# Editing a minibinder against SecA

The target is a segment of SecA, the ATPase that drives bacterial protein export, from Flavobacteriaceae. Its site is a helical surface of nonpolar and charged residues, met by two helices of a 67-residue minibinder.

Target sequence: MGLLDSVLKIFVGDKAKKDIKDLQPYVNQILSFEKELSSLSIDELRAKTQEFKDKIQAAKKDTLEQIENLKLQVEQEQDIDKKEDLYNEIDQLNDVAYDQTEAVLEEIMAEAFAVVKETATFCSK

Starting binder: MSRSDRRLRRLAEILEENLEELFDLIAKSSKARSGKGKREYRRKRFKLLQNLIDWVDIILDMLEEEQ

In silico complex, binder last:
């Protein structure tokens, strides 16, 4: 009850209260990170956001490099059918990069939520 | 209350509103019955989270300037 009340201090309305009950594992993770983050300075919070961005970029770095190499090949290719094959491969790799980004976002979801929440707390001080 | 304090207070309110929306999207993506609806809510959830991460950087820069 006390931990749920801490989250509810941020959210207003009966809708959020119902969703909190349904998503208890997510709420528990958010509250655990919030406890950790509550002692951080602004610089330490910024380091957290940079950590998130670095993780996303690292997850798709190789895929983005492959895409760039294929784009260079498209520019040099004269055969229309071969160009189409290259564009299709680029499209497939863009889907891979998108999936790689989403996997990281799912992993960091609760921590990122807590970082945003703590930032809002700093704005209110 | 200074103009800077009002701006930061408004930014806090916007962040809190977007956090509520993010939580709602988490709930909707877990409850969606169709594959299309589930993918749509999931995509919206991740897009919002990415935007919020970017906004935090901007806001933390502003907070550091106010110190």
């Amino acid at each position: 009850m006390g931990l749920l009340d801490s989250v509810l201090k941020i959210f207003v309305g009966d809708k959020a209260k119902k969703d909190i009950k349904d998503l208890q594992p997510y709420v528990n993770q958010i509250l655990s990170f919030e406890k950790e983050l509550s002692s951080l300075s602004i610089d330490e919070l910024r380091a957290k956001t940079q950590e998130f961005k670095d993780k996303i970029q690292a997850a798709k770095k190789d895929t983005l490099e492959q895409i760039e190499n294929l784009k260079l090949q498209v520019e040099q290719e004269q055969d229309i059918d071969k160009k189409e094959d290259l564009y299709n491969e680029i499209d497939q790799l863009n889907d891979v990069a998108y999936d790689q980004t989403e996997a990281v976002l799912e992993e960091i979801m609760a921590e990122a939520f807590a970082v945003v929440k703590e930032t809002a707390t700093f704005c209110s001080k | 209350m200074s103009r800077s304090d009002r701006r930061l207070r408004r930014l806090a309110e916007i962040l809190e509103e977007n956090l509520e929306e993010l939580f709602d999207l988490i709930a909707k993506s877990s409850k969606a019955r169709s594959g299309k609806g589930k993918r749509e809510y999931r995509r919206k959830r991740f897009k919002l989270l990415q935007n919020l991460i970017d906004w935090v950087d901007i806001i933390l820069d502003m907070l550091e300037e106010e110190q």

Nothing here has been assayed: all structures and effects on binding are a model's predictions. Each step edits the baseline, meaning the best binder so far, and edits carry forward only where stated.

## 1. L15D

Binder L15, on helix 1, rests against target V116, T119 and A120. Consider L15D: does it raise, lower or preserve binding?

Prediction: Lowers it sharply. Of those partners, aspartate keeps only A120, and binder L22 and F23 also lose contacts. Burying a charge on this largely nonpolar patch is probably costly.

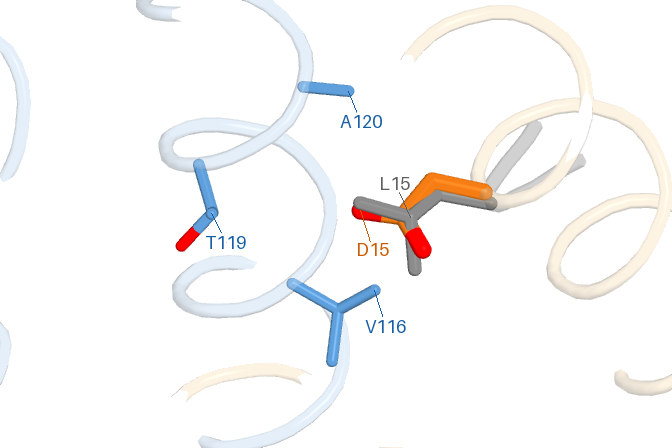
L15D beside target V116, T119 and A120, with the old side chain gray, the new one orange and target residues blue. Here and below, any dashes link polar atoms that lie close in one sampled model; the text counts only contacts that most of the models share.

## 2. E16D

Binder E16 grazes target I10 and A120. True or false: E16D weakens binding.

Prediction: False; binding barely shifts. The shorter acid forms a salt bridge with target K117, perhaps too exposed to water to add much.

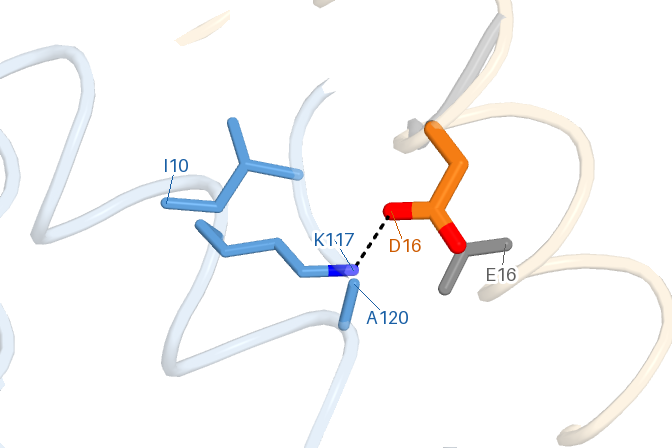
E16D with target I10, K117 and A120.

## 3. K31R

Binder K31, on helix 1, forms salt bridges with target D19 and D22. Does the K31R variant bind more tightly than the baseline?

Prediction: No, binding is essentially unchanged. Arginine keeps both bridges while approaching the like charge of target K18. Either basic side chain seems to serve.

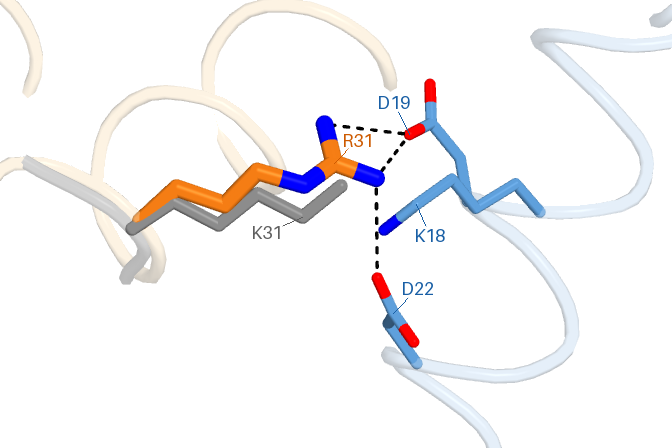
K31R with target K18, D19 and D22.

## 4. I53K

Binder I53, on helix 2, nestles against target F52, K53 and A112. Is I53K an upgrade or a downgrade for binding?

Prediction: A severe downgrade. The model finds no reliable bound arrangement. Lysine plausibly forces a charge into a hydrophobic pocket, next to the target's own lysine.

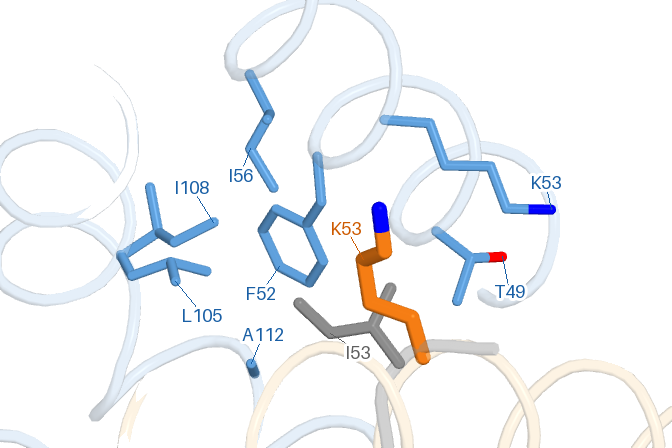
I53K among target residues including F52, K53 and A112.

## 5. D57S

Binder D57, on helix 2, hydrogen-bonds to target T49 and forms a salt bridge with target K53. Briefly: what does D57S do to binding?

Prediction: Improves it, and D57S joins the baseline. Serine trades those interactions for a hydrogen bond to target K53, while binder R43 gains one to target Y98. A small neutral group may cost less to strip of water than a carboxylate.

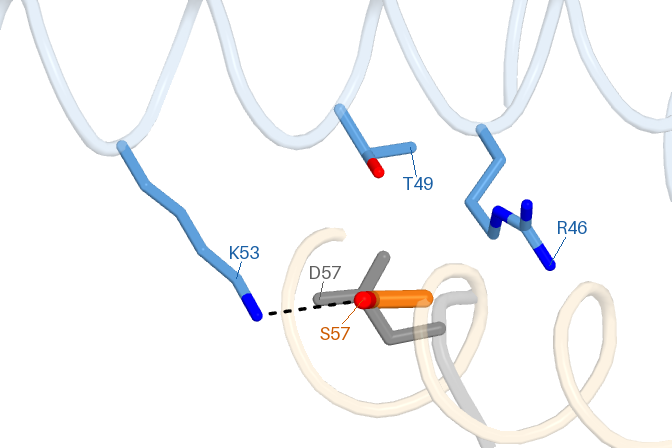
D57S with target R46, T49 and K53.

## 6. E16L/L19F

Binder E16 brushes target A120, while binder L19 lies against target F113, V116 and K117. Consider E16L/L19F: does binding rise, fall or hold?

Prediction: It falls steeply, and the binder cannot be placed with confidence. Phenylalanine may be too bulky here, though this step cannot separate the edits.

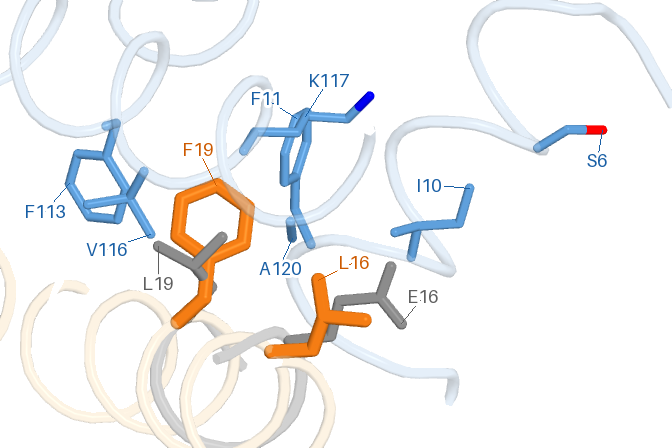
E16L/L19F near target F113, V116, K117 and A120.

## 7. E20V/R43I

Binder E20 has no lasting target contact; binder R43 leans on and hydrogen-bonds to target Y98. True or false: E20V/R43I makes a weaker binder.

Prediction: False; binding hardly moves. Valine meets target I10, while isoleucine only skims Y98. Gain and loss may cancel, or both may be minor.

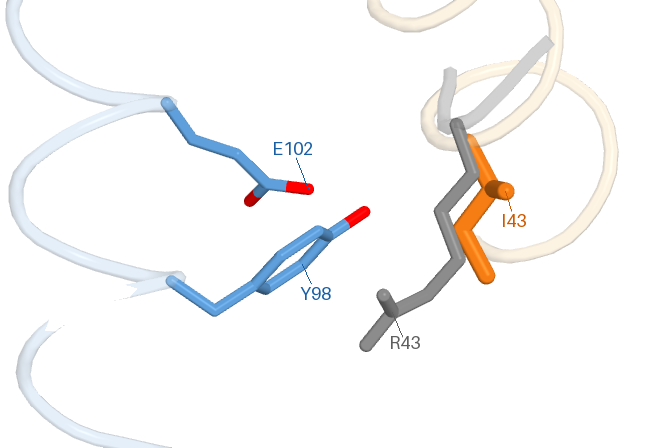
R43I with target Y98 and E102.

## 8. L11I/E16N

Binder L11 and E16 lightly touch target C123 and A120, respectively. Does L11I/E16N bind more tightly than the baseline?

Prediction: No, it binds about as well. Isoleucine remains marginal, and asparagine hydrogen-bonds to target K117. Again, a polar link from position 16 seems to count for little.

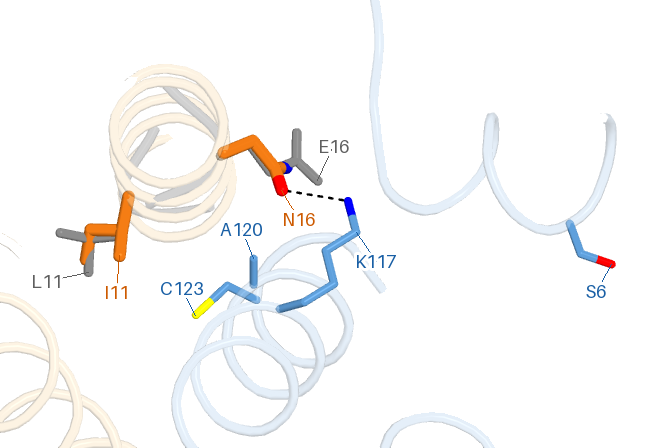
L11I/E16N near target K117, A120 and C123.

## 9. E20Q/L63R

Binder E20 lacks a steady partner, and binder L63, late in helix 2, sits against target I42. Is E20Q/L63R an upgrade or a downgrade?

Prediction: A downgrade. Glutamine only grazes target I10, and arginine scarcely reaches target I42 and F122. Losing leucine's nonpolar packing is a plausible cause, but neither edit is tested alone.

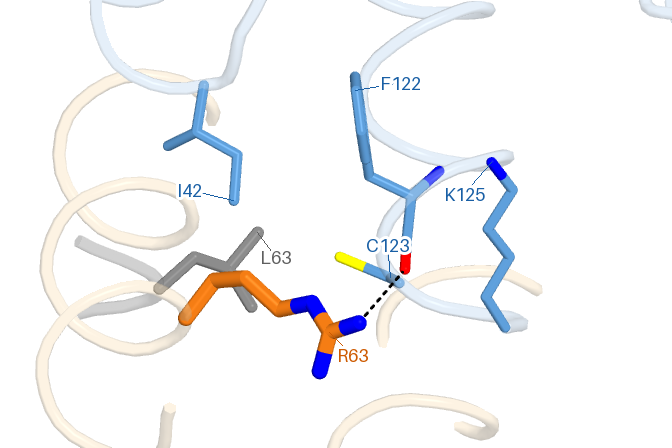
L63R near target I42, F122 and C123.

## 10. S30H

Binder S30, on helix 1, just reaches target L23. Briefly: how does S30H affect binding?

Prediction: No real effect. Histidine lies more fully against L23, but extra contact here apparently adds little.

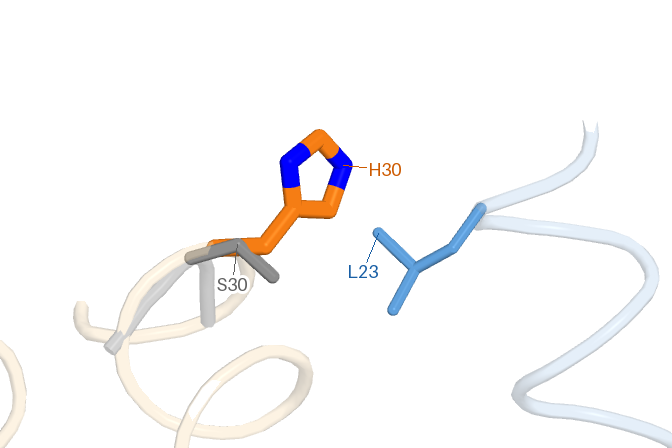
S30H with target L23.

## 11. L15N/I59A

Binder L15 covers target V116, T119 and A120, and binder I59 meets T119 from helix 2. Consider L15N/I59A: does it raise, lower or preserve binding?

Prediction: Lowers it greatly. Asparagine holds no steady contact, and alanine only brushes target T119 and C123. Binder W55 takes up leucine's former partners without rescuing the design. The result fits a need for nonpolar packing at 15, although I59A may contribute.

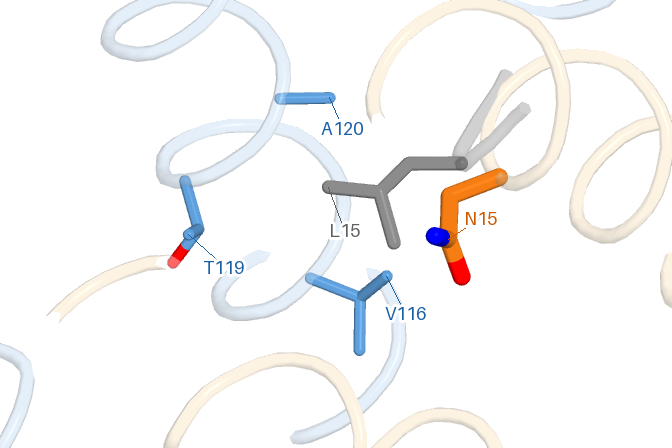
L15N with target V116, T119 and A120.

## 12. A12I/L22G

On helix 1, binder A12 contacts target A120 and C123, and binder L22 contacts target M109 and F113. True or false: A12I/L22G weakens binding.

Prediction: True, by a wide margin. Isoleucine keeps alanine's partners, while glycine loses leucine's. Glycine may leave a cavity and loosen the helix; crowding by isoleucine is also possible.

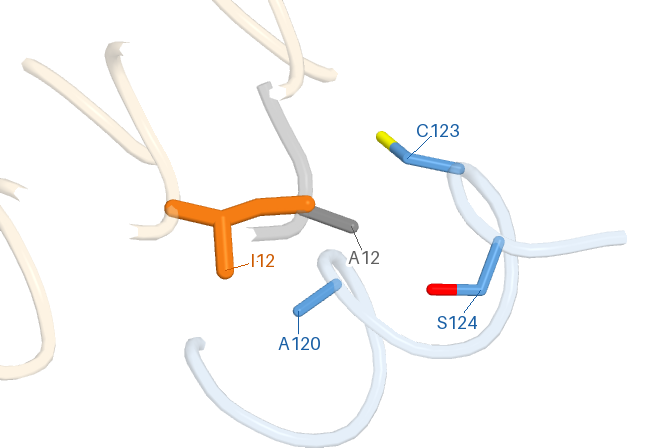
A12I with target A120, C123 and S124.

## 13. F46H/E64R

On helix 2, binder F46 lies against target E102, L105, E106 and M109. Binder E64 rests on target R46, near the like charge of target D43. Does F46H/E64R bind more tightly than the baseline?

Prediction: Yes, and both edits join D57S in the baseline. Histidine contacts target Y98, T101, E102 and L105, hydrogen-bonding to E102. Arginine forms a salt bridge with D43, despite the positive R46 alongside. Binder R42 and R45 add bridges to target E106 and E102, respectively, while binder R43 leaves Y98. A better match to the target's acids probably helps, but the credit belongs to the pair.

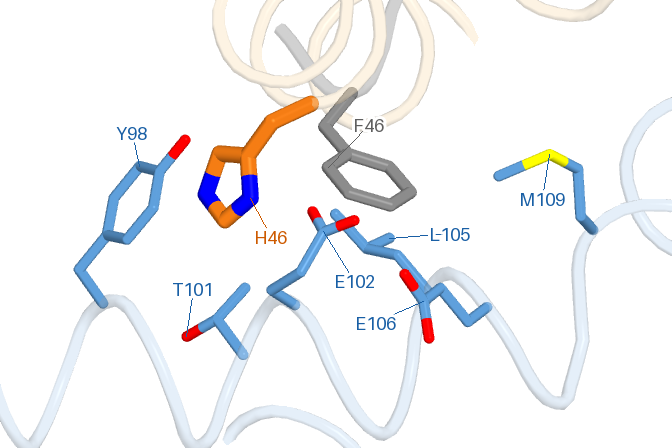
F46H with target Y98, T101, E102, L105, E106 and M109.

## 14. L8F/L19F

Binder L8 touches target C123; binder L19 sits among target I10, F113, V116 and K117. Is L8F/L19F an upgrade or a downgrade?

Prediction: A large downgrade. Binder F8 keeps C123, and binder F19 exchanges I10 for target F11. Nearby, binder F23 loses target D19 and I20, and binder I26 loses target M109. Both variants containing L19F fare badly, suggesting that the ring disturbs neighboring packing.

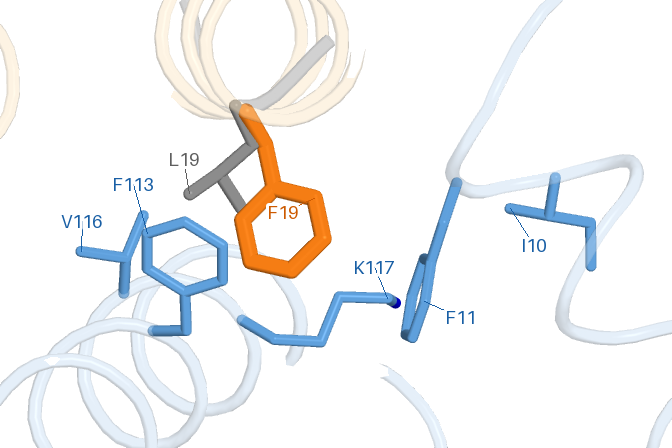
L19F with target I10, F11, F113, V116 and K117.

## 15. A27T/I53Y

Binder A27 faces target D19 and L23, and binder I53 fits against target F52, K53 and A112. Briefly: what does A27T/I53Y do to binding?

Prediction: Impairs it severely, leaving no dependable complex to inspect. Tyrosine, like lysine earlier, may not fit a pocket suited to isoleucine, though threonine could also crowd its neighbors.

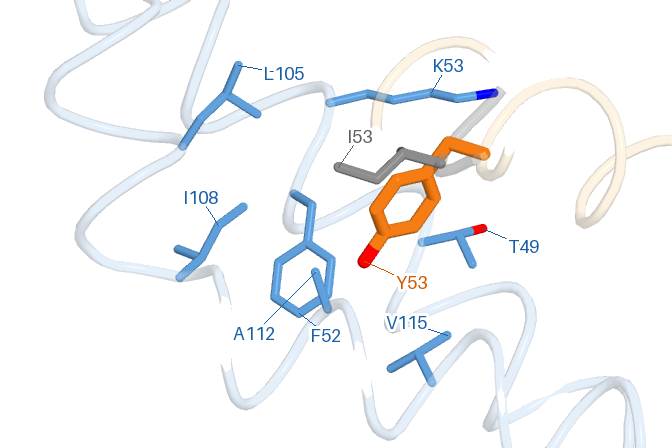
I53Y among target residues including F52, K53 and A112.

## 16. L8F/S30H

Binder L8 rests on target C123, and binder S30 skims target L23. Consider L8F/S30H: does binding rise, fall or hold?

Prediction: It holds. Both rings settle against those same partners, while binder K31 loses its bridge to target D22. Since L8F is tolerated here, L19F becomes the likelier cause of the loss in step 14.

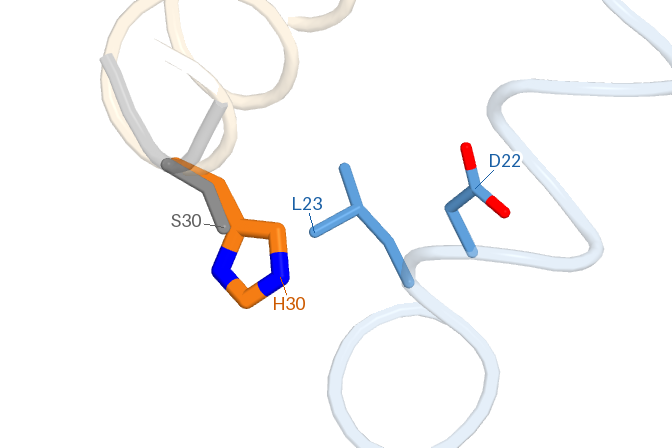
S30H with target D22 and L23.

## 17. A12S/L15Y

Binder A12 touches target A120, and binder L15 spans target V116, T119 and A120. True or false: A12S/L15Y makes a weaker binder.

Prediction: True, a far weaker one. Serine shifts to target L3, and tyrosine reaches target L3, L4, F113, V116 and K117. Binder L19 loses V116 and K117. The large ring may push helix 1 out of place, although serine's share is unknown.

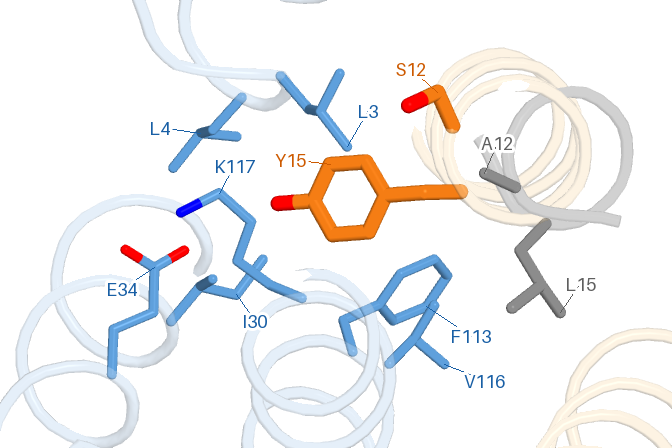
A12S/L15Y near target L3, L4, F113, V116 and K117.

## What this target wants

The best design, D57S/F46H/E64R, is predicted to bind better than the start, with a confidently modelled interface.

Final binder: MSRSDRRLRRLAEILEENLEELFDLIAKSSKARSGKGKREYRRKRHKLLQNLIDWVSIILDMLREEQ

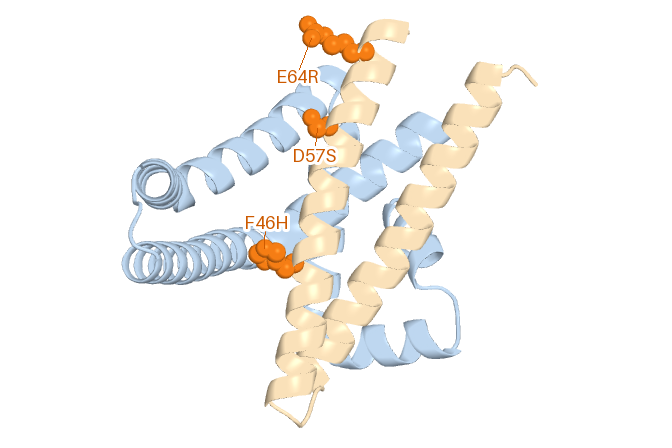
The final complex, with the target pale blue, the binder pale orange and side chains that differ from the start as orange spheres.

The predictions favor a core of medium-sized aliphatic side chains: binder L15, L19 and L22 along the target helix from F113 to A120, and binder I53 against target F52 and A112. Binder L63 appears to extend this packing to target I42. Single edits support the roles of 15 and 53; the others rest on paired edits.

Around that core, they favor small, neutral serine at binder position 57 and, taken together, histidine at 46 and arginine at 64, facing target E102 and D43. Binder positions 8, 11, 30, 31 and 43 accept the substitutions tried without predicted gain, as does 16 with short polar residues.

They argue against charged or polar replacements in the core, glycine at 22, and aromatic rings at 15, 19 or 53, even where a ring brings new contacts.